Designing a minibinder against a DUF2794 domain-containing protein

The site on this DUF2794 domain-containing protein posed a problem of mixed chemistry. A helix and neighbouring strands presented aliphatic and aromatic side chains among arginines and aspartates, so a binder had to cover greasy surface without stranding polar groups away from water.

Target sequence: MSESETPQSQQAGGVIAFPSPAKTPTVTFDRRELAELLNLYGRMVALGEWRDYAIDFLKDKAQFSVYRRSSEVPLYRFVKDPALAKRQGAYSVVAATGLVLKRGPDLSRVLRVVDKRLSVVS

Starting minibinder, 63 residues: EIRRVFPLGSRRVRFKDPDNFKEIFDLVLKVFAKYGLIKSDEEYRAAKKEAERRYKEFLAEEQ

Modelled complex:
């Protein structure tokens, strides 16, 4: 009766002294968010605008950084901070200077601030 | 030069979940193929092997 929340195959050996996800609790990008970030990245690399990226999953946020050259500071950081979801929105774009260029609840709309080639031909 | 487009060029990747790492790299490689950054199966396999190698090095350094 007390096992309703354990979706493991119960092999009879199981006393779990800890919650046993193998994971340290961190903020991550889900599959849809990663696809949006990576499609933007791939498009901008193909255009010659960006060259490299980094992903960080941290305790309080996830961030996707893009670089013009891998040895420099990030050109942009795309940040997901769930603590802000009920305020200005969980997603933001931060420039190399540290300035927040856009914040909002919709990742696709936030990413448009740097995706000029998608929205305007010239 | 193309080899420097690998996602694990960053020294700041901090994954502790191998399943998340694999999912991320699978998406990266698909997107790279979509945009012509990887043009052959050989390049695809080489990029995947290098990504896995760098991830294992990252895990070892974190220990």
């Amino acid at each position: 009766m007390s096992e309703s929340e354990t979706p493991q195959s119960q092999q009879a050996g199981g006393v779990i002294a800890f919650p046993s996800p193998a994971k340290t609790p961190t903020v991550t990008f889900d599959r849809r968010e990663l696809a949006e970030l990576l499609n933007l990245y791939g498009r901008m690399v193909a255009l010659g605008e960006w060259r490299d990226y980094a992903i960080d999953f941290l305790k309080d946020k996830a961030q996707f950084s893009v670089y013009r050259r891998s040895s420099e500071v990030p050109l942009y950081r795309f940040v997901k901070d769930p603590a802000l979801a009920k305020r200005q929105g969980a997603y933001s774009v931060v420039a190399a200077t540290g300035l927040v260029l856009k914040r909002g609840p919709d990742l696709s709309r936030v990413l448009r601030v740097v995706d000029k080639r998608l929205s305007v031909v010239s | 030069e193309i080899r420097r487009v690998f996602p694990l060029g960053s020294r700041r990747v901090r994954f502790k979940d191998p399943d998340n790492f694999k999912e991320i790299f699978d998406l990266v490689l698909k997107v790279f193929a979509k945009y012509g950054l990887i043009k052959s199966d050989e390049e695809y396999r080489a990029a995947k092997k290098e990504a896995e190698r760098r991830y294992k090095e990252f895990l070892a350094e974190e220990q």

Every structure and binding outcome here came from computation, with nothing measured by experiment. In each trial a script made one or more swaps in the template, meaning the best binder so far.

Trial 1 made p.Pro7Gly/p.Val28Thr. The binder's loop residue Pro7 had rested on target Tyr53, and Val28, in its first helix, on target Leu38. Of the two, template and variant, neither was the better predicted binder, so the template stayed. Gly7 only grazed target Asp52 and Tyr53, while Thr28 hydrogen-bonded to that tyrosine, perhaps offsetting the lost packing.

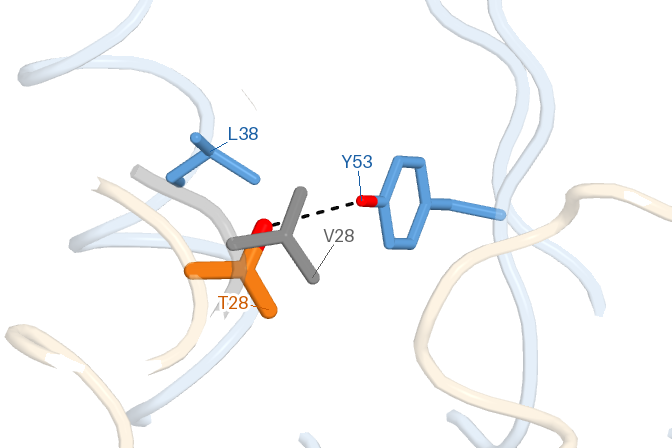
The swap p.Val28Thr, with the old side chain gray, the new one orange, and target Leu38 and Tyr53 blue. Here and below, any dashes link polar atoms that lie close in one sampled model; a bond that most other predictions lack is treated as absent in the text.

Trial 2 turned to p.Lys34His, replacing a first-helix lysine that hydrogen-bonded to target Asn39. It did not appreciably change predicted binding and was not kept. The histidine could not be placed reliably, but the tie suggested that lysine was not essential there.

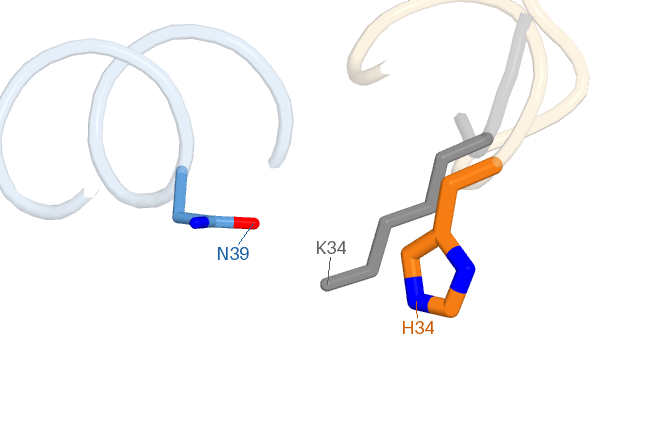
The swap p.Lys34His beside target Asn39.

Trial 3 made p.Val31Leu, where the helical valine sat against target Leu38 and Asn39. In silico, the swap lowered affinity, and it was dropped. No trustworthy structure emerged; leucine's longer reach may have crowded a snug meeting of helices.

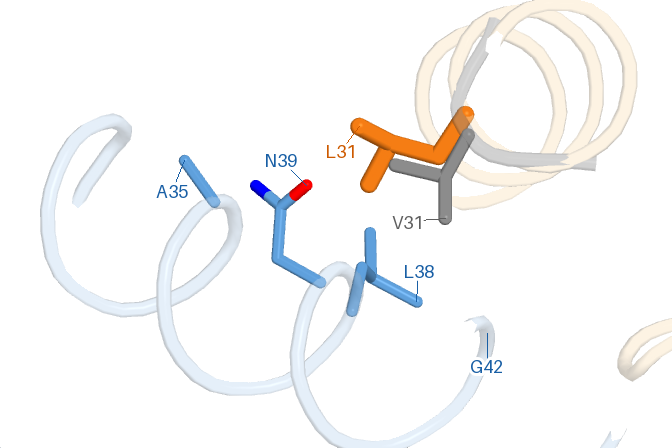
The swap p.Val31Leu laid onto the earlier pose, with target Ala35, Leu38, Asn39 and Gly42.

Trial 4 tried p.Pro7Thr at the proline lying on target Tyr53. The variant showed essentially unchanged predicted binding and was set aside. Its contacts were uncertain, though proline's rigid ring seemed dispensable.

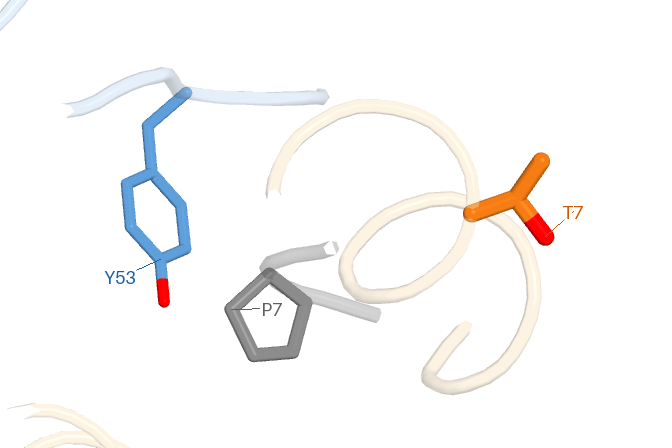
The swap p.Pro7Thr laid onto the earlier pose, beside target Tyr53.

Trial 5 combined p.Glu1Tyr/p.Phe15Tyr/p.Lys30Thr/p.Lys34Phe. Glu1 had brushed target Arg51, Phe15 had covered target Ile55 and Phe57, Lys30 had lacked a steady partner, and Lys34 had bonded to target Asn39. Predicted affinity came out behind the template's, and the variant was discarded. Its pose was unresolved. A hydroxyl at position 15 might have suited those greasy neighbours poorly, but no swap was isolated.

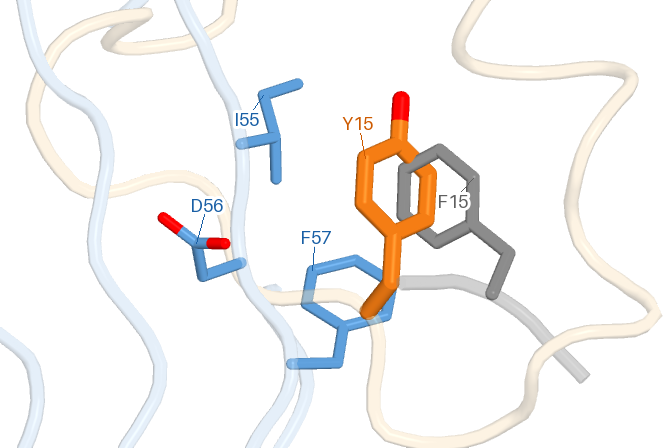
The swap p.Phe15Tyr laid onto the earlier pose, with target Ile55, Asp56 and Phe57.

Trial 6 made p.Pro7Gly/p.Arg11Lys, changing the proline on target Tyr53 and a loop arginine with no lasting contact. Of the two designs, the better predicted binder was the variant, which became the template. The Gly7 backbone hydrogen-bonded to target Tyr53, binder Arg14 gained contact with target Leu58, and Lys11 remained free. Glycine's flexibility may have let the loop resettle, although neither swap was tested alone.

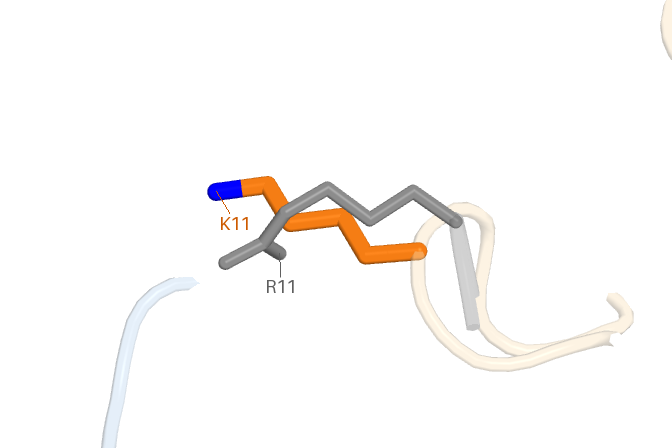
The swap p.Arg11Lys, with no target residue near enough to draw.

Trial 7 brought p.Arg14Asn/p.Tyr35Asn. Loop residue Arg14 had touched target Leu58 and formed a salt bridge with target Asp56, while helical Tyr35 lay over target Gly42 and Arg43, hydrogen-bonding to the latter. The pair hurt predicted binding and was dropped. No dependable pose resulted; the shorter asparagines may have fallen short of either set of partners.

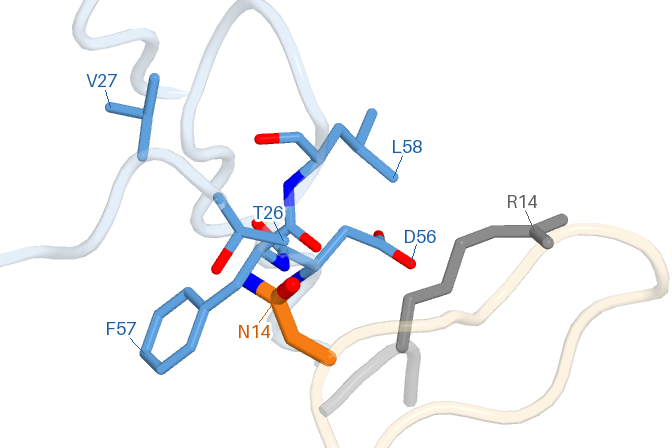
The swap p.Arg14Asn laid onto the earlier pose, near target Asp56, Phe57 and Leu58.

Trial 8 made p.Arg4Tyr/p.Gly9Val in the loop. Arg4 had sat near the like charge of target Arg51, and Gly9 had no regular partner. By computation, the swaps lowered affinity, so the template stood. Neither new residue engaged the target steadily, and the binder shifted, parting its Arg14 from target Leu58 and its Asn20 from target Phe57. Valine may have restricted a backbone that needed glycine's freedom.

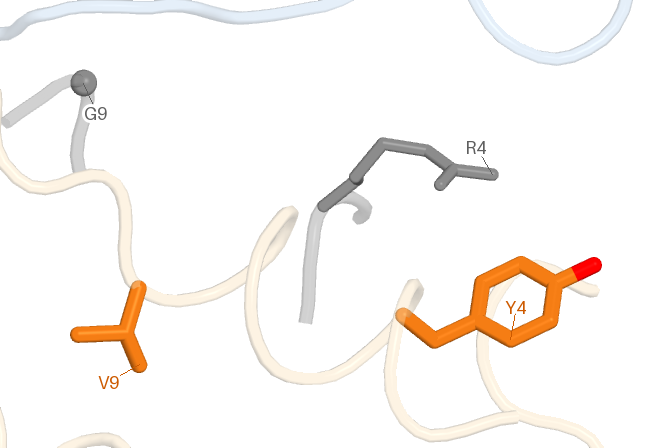
The swaps p.Arg4Tyr/p.Gly9Val, with the old binder laid onto the new pose and no target residue near enough to draw.

Trial 9 tried p.Leu8Phe/p.Leu37Val. Leu8 had leaned on target Tyr53, and Leu37, just beyond the first helix, on target Val45 and Ala46. The variant showed poorer predicted binding and was rejected. Its geometry was uncertain, leaving excess bulk at position 8 and insufficient reach at 37 both plausible.

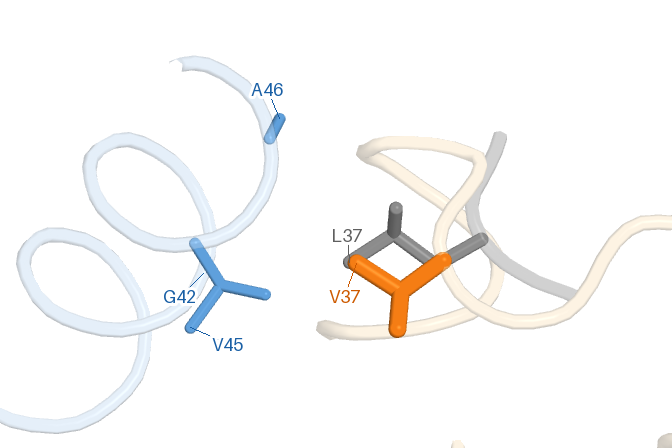
The swap p.Leu37Val with target Gly42, Val45 and Ala46.

Trial 10 made p.Arg12Glu/p.Arg14Asn. Arg12 had contacted target Ala54, and Arg14 target Asp56 and Leu58. Set against the template, computed affinity came out behind, and neither swap was kept. No reliable pose was found, but removing two positive charges and adding a negative one near target Asp56 was probably unfavorable.

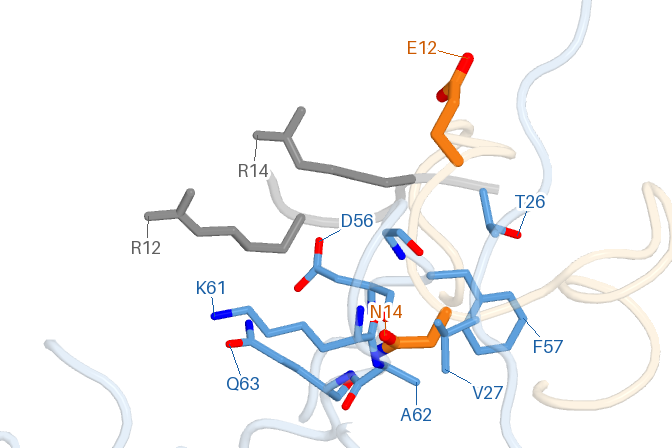
The swaps p.Arg12Glu/p.Arg14Asn laid onto the earlier pose, near target Asp56, Phe57 and Leu58.

Trial 11 combined p.Phe6Pro/p.Val13Met/p.Arg14Asn/p.Leu37Ile. Phe6 had skimmed target Tyr53, and Val13 target Ile55 and Asp56; Arg14 held its salt bridge, and Leu37 met target Val45 and Ala46. Between template and variant, the predictions preferred the variant, and all four swaps were carried forward.

Asn14 now made backbone-to-backbone hydrogen bonds with target Ile55 and Phe57 and also bonded to target Asp56. Met13 reached target Tyr53, Ile37 added target Gly42, and Pro6 grazed target Val45. Binder Gly7 bonded to target Tyr41 and binder Lys11 engaged target Tyr67 and Ser70, though binder Ile24 left target Phe57. Pairing along the target strand apparently outweighed the lost salt bridge. Asn14 had also appeared in two losing variants, so its value probably depended on the accompanying swaps.

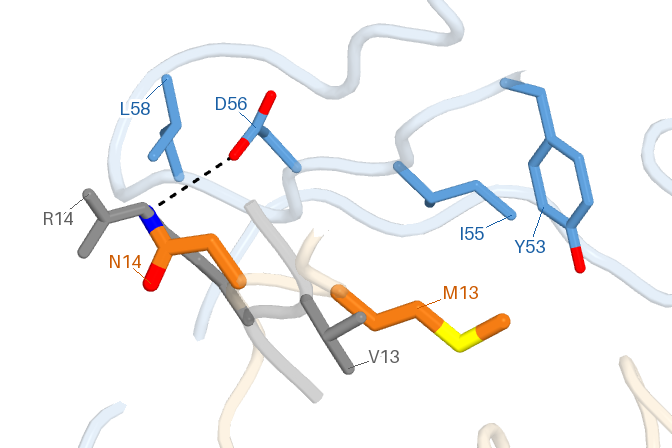
The swaps p.Val13Met/p.Arg14Asn with target Tyr53, Ile55, Asp56 and Leu58, the old binder laid onto the new pose.

Trial 12 concerned p.Leu27Phe, at a helical leucine pressed against target Leu38. It hurt predicted binding severely and was discarded. The variant could not be positioned with confidence; a rigid aromatic ring was probably too large for the space between the helices.

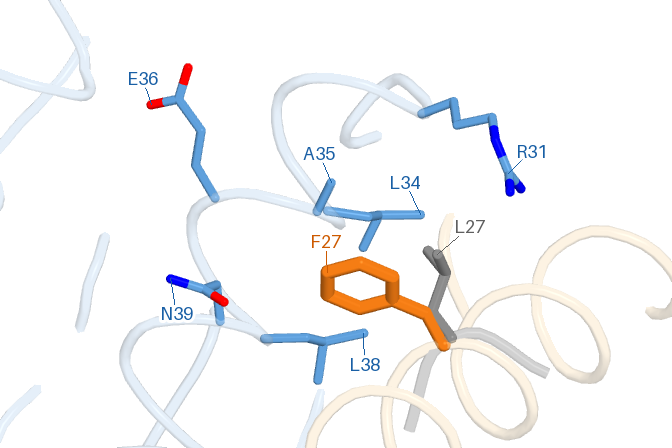
The swap p.Leu27Phe laid onto the earlier pose, near target Leu34, Ala35 and Leu38.

Trial 13 made p.Asn20Leu, early in the first helix, where asparagine touched target Phe57. In silico, the swap raised affinity, and it entered the template. Leu20 kept that contact, while binder Asn14 gained packing against target Phe57 and binder Val31 against target Gly42. A hydrocarbon likely suited the aromatic ring better than an amide, which is costly to strip of water.

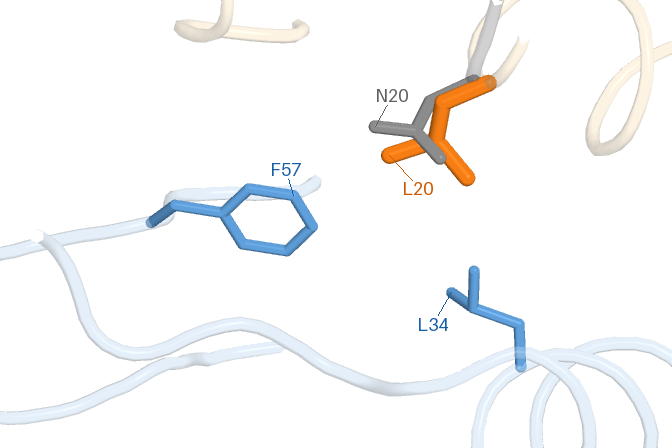
The swap p.Asn20Leu with target Leu34 and Phe57, the old binder laid onto the new pose.

Trial 14 tried p.Lys11Asn/p.Leu20Glu. Lys11 had made backbone hydrogen bonds to target Asp52 and Tyr53 and lain against target Tyr67; Leu20 had covered target Phe57. The variant showed weaker modelled binding and was dropped. Asn11 held no steady contact, and Glu20 put a charge against the phenylalanine. Binder Arg12 lost its salt bridge to target Asp56, though binder Asp17 gained one to target Lys23. Either swap could have been responsible.

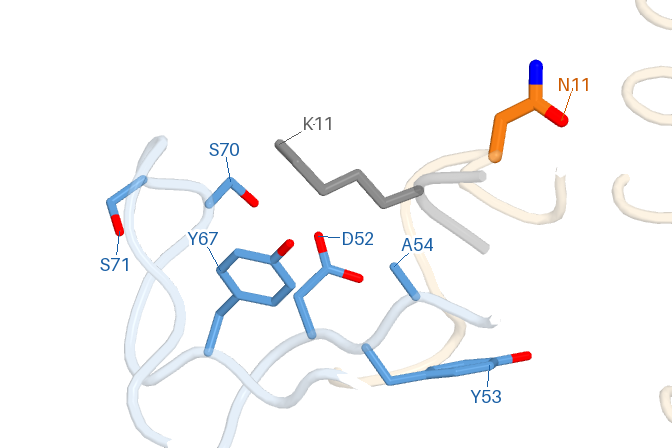
The swap p.Lys11Asn near target Asp52, Tyr53 and Tyr67.

Trial 15 combined p.Arg12Gln/p.Met13Gln/p.Tyr35Arg/p.Glu57Ala. Arg12 had engaged target Ala54, Ile55 and Asp56, Met13 target Tyr53 and Ile55, and Tyr35 target Asn39, Gly42 and Arg43. Glu57, in the second helix, had no stable partner. Predicted affinity fell behind that of the template, which remained. Gln12 disengaged, Gln13 bonded to the backbone of target Ile55, Arg35 touched only the like-charged target Arg43, and Ala57 stayed free. Binder Lys11 also lost its backbone bonds, suggesting that loosened strand pairing contributed.

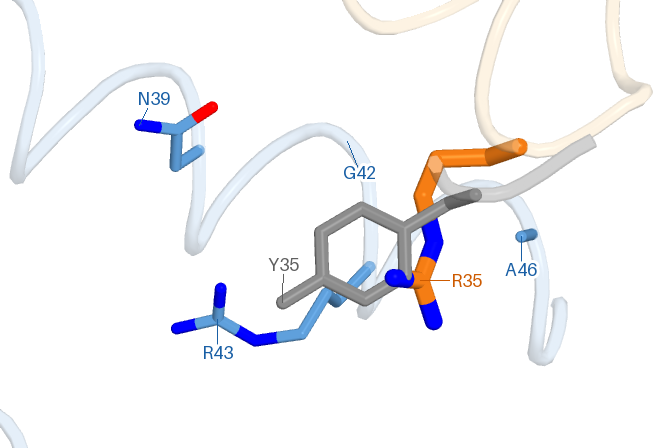
The swap p.Tyr35Arg with target Asn39, Gly42, Arg43 and Ala46.

Trial 16 made p.Leu8Glu/p.Arg12Asp. Leu8 had only brushed target Tyr53, whereas Arg12 touched target Ala54, paired with the backbone of target Ile55 and bridged to target Asp56. Of the two designs, the template was by far the better predicted binder, and it stayed. The new contacts were unresolved, but the added carboxylates may have been repelled by target Asp52 and Asp56.

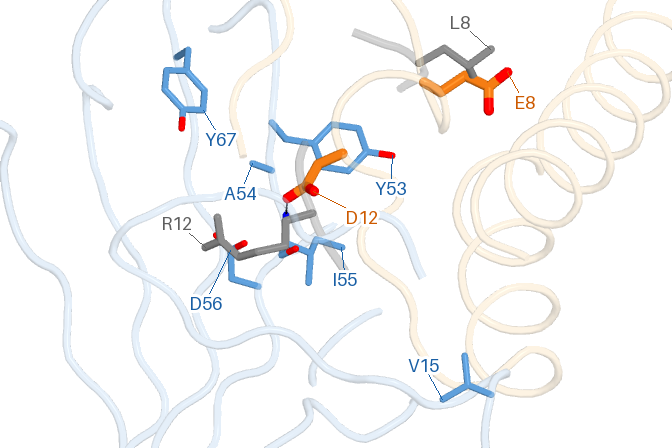
The swaps p.Leu8Glu/p.Arg12Asp near target Tyr53, Ala54, Ile55 and Asp56.

Trial 17 took up p.Glu23Leu/p.Phe58Tyr. Glu23, in the first helix, had formed a salt bridge with target Arg31; Phe58, in the second, had no consistent contact. The pair helped predicted binding and was adopted. Leu23 rested against target Arg31, while Tyr58 remained unengaged. Binder Gly9 paired with the backbone of target Tyr53, binder Ile24 met the same residue, and binder Pro6 met target Arg51, although backbone bonds to target Tyr41 and Asp52 lapsed. Packing along arginine's hydrocarbon stem may have been worth more than the salt bridge, but the two swaps were not separated.

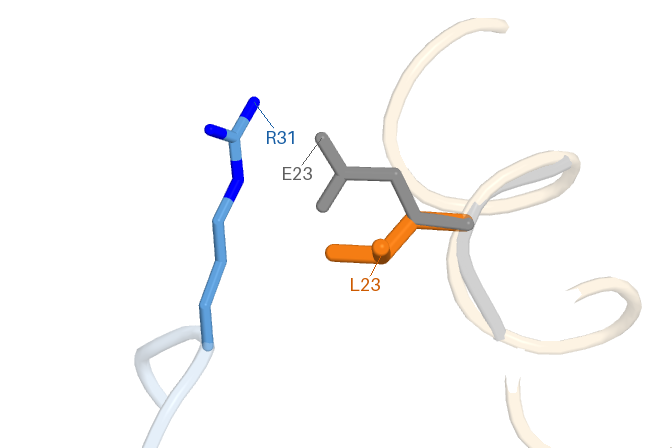
The swap p.Glu23Leu beside target Arg31.

Trial 18 made p.Ser10Asp/p.Lys16Ala in the loop. Ser10 had sat against target Tyr53, and Lys16 had no fixed partner. In silico, the swaps lowered affinity sharply, and they were rejected. Asp10 made a backbone hydrogen bond to target Asp52 but brought like charges together; Ala16 stayed free. Despite some new loop contacts, binder Gly9 and Lys11 lost their backbone pairing with target Tyr53. Repulsion plausibly disturbed the loop, and removing lysine's positive charge may have added to it.

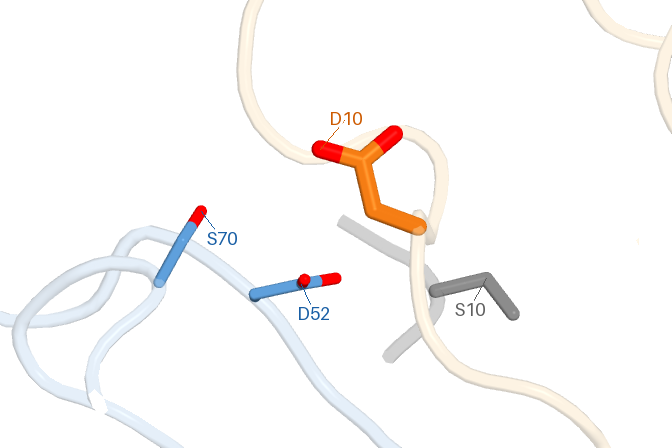
The swap p.Ser10Asp with target Asp52 and Ser70, the old binder laid onto the new pose.

The best design overall came from trial 17. It carried p.Phe6Pro/p.Pro7Gly/p.Arg11Lys/p.Val13Met/p.Arg14Asn/p.Asn20Leu/p.Glu23Leu/p.Leu37Ile/p.Phe58Tyr, had a confidently modelled interface, and was predicted to bind far better than the start.

Final sequence: EIRRVPGLGSKRMNFKDPDLFKLIFDLVLKVFAKYGIIKSDEEYRAAKKEAERRYKEYLAEEQ

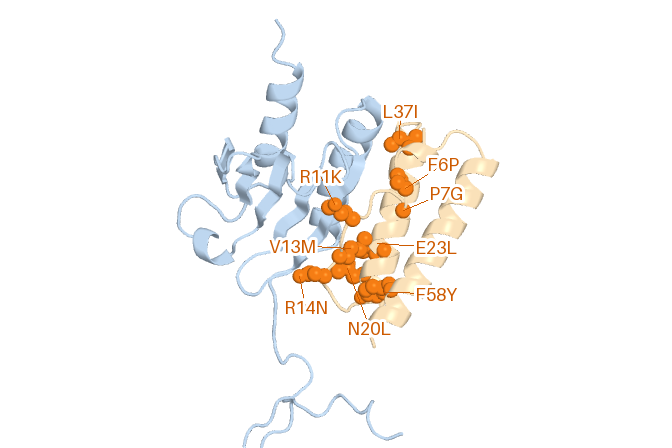
The final complex, with the target pale blue, the binder pale orange and side chains that differ from the start as orange spheres.

The predictions favored a binder with two gripping surfaces. One was a loop pairing its backbone with target Tyr53 and Ile55 through binder Gly9, Lys11, Arg12 and Asn14. Its preferred form had glycine at position 9, a positive side chain at 12 facing target Asp56, and nonpolar methionine at 13 on target Tyr53. Every variant adding an acid at binder position 8, 10 or 12 was predicted to bind worse, though each carried more than one swap.

The other surface was a largely nonpolar helix face and its flanking residues. Binder Phe15 and Leu20 covered target Phe57, and binder Leu23 lay on target Arg31. The binder's Ile24, Leu27, Val28 and Val31 covered the patch around target Leu34 and Leu38, while its Tyr35 and Ile37 continued along the target helix from Asn39 to Ala46. Here the predictions favored aliphatic side chains of fitting size, including leucine over asparagine at binder position 20, and argued against extra bulk at 27 and 31.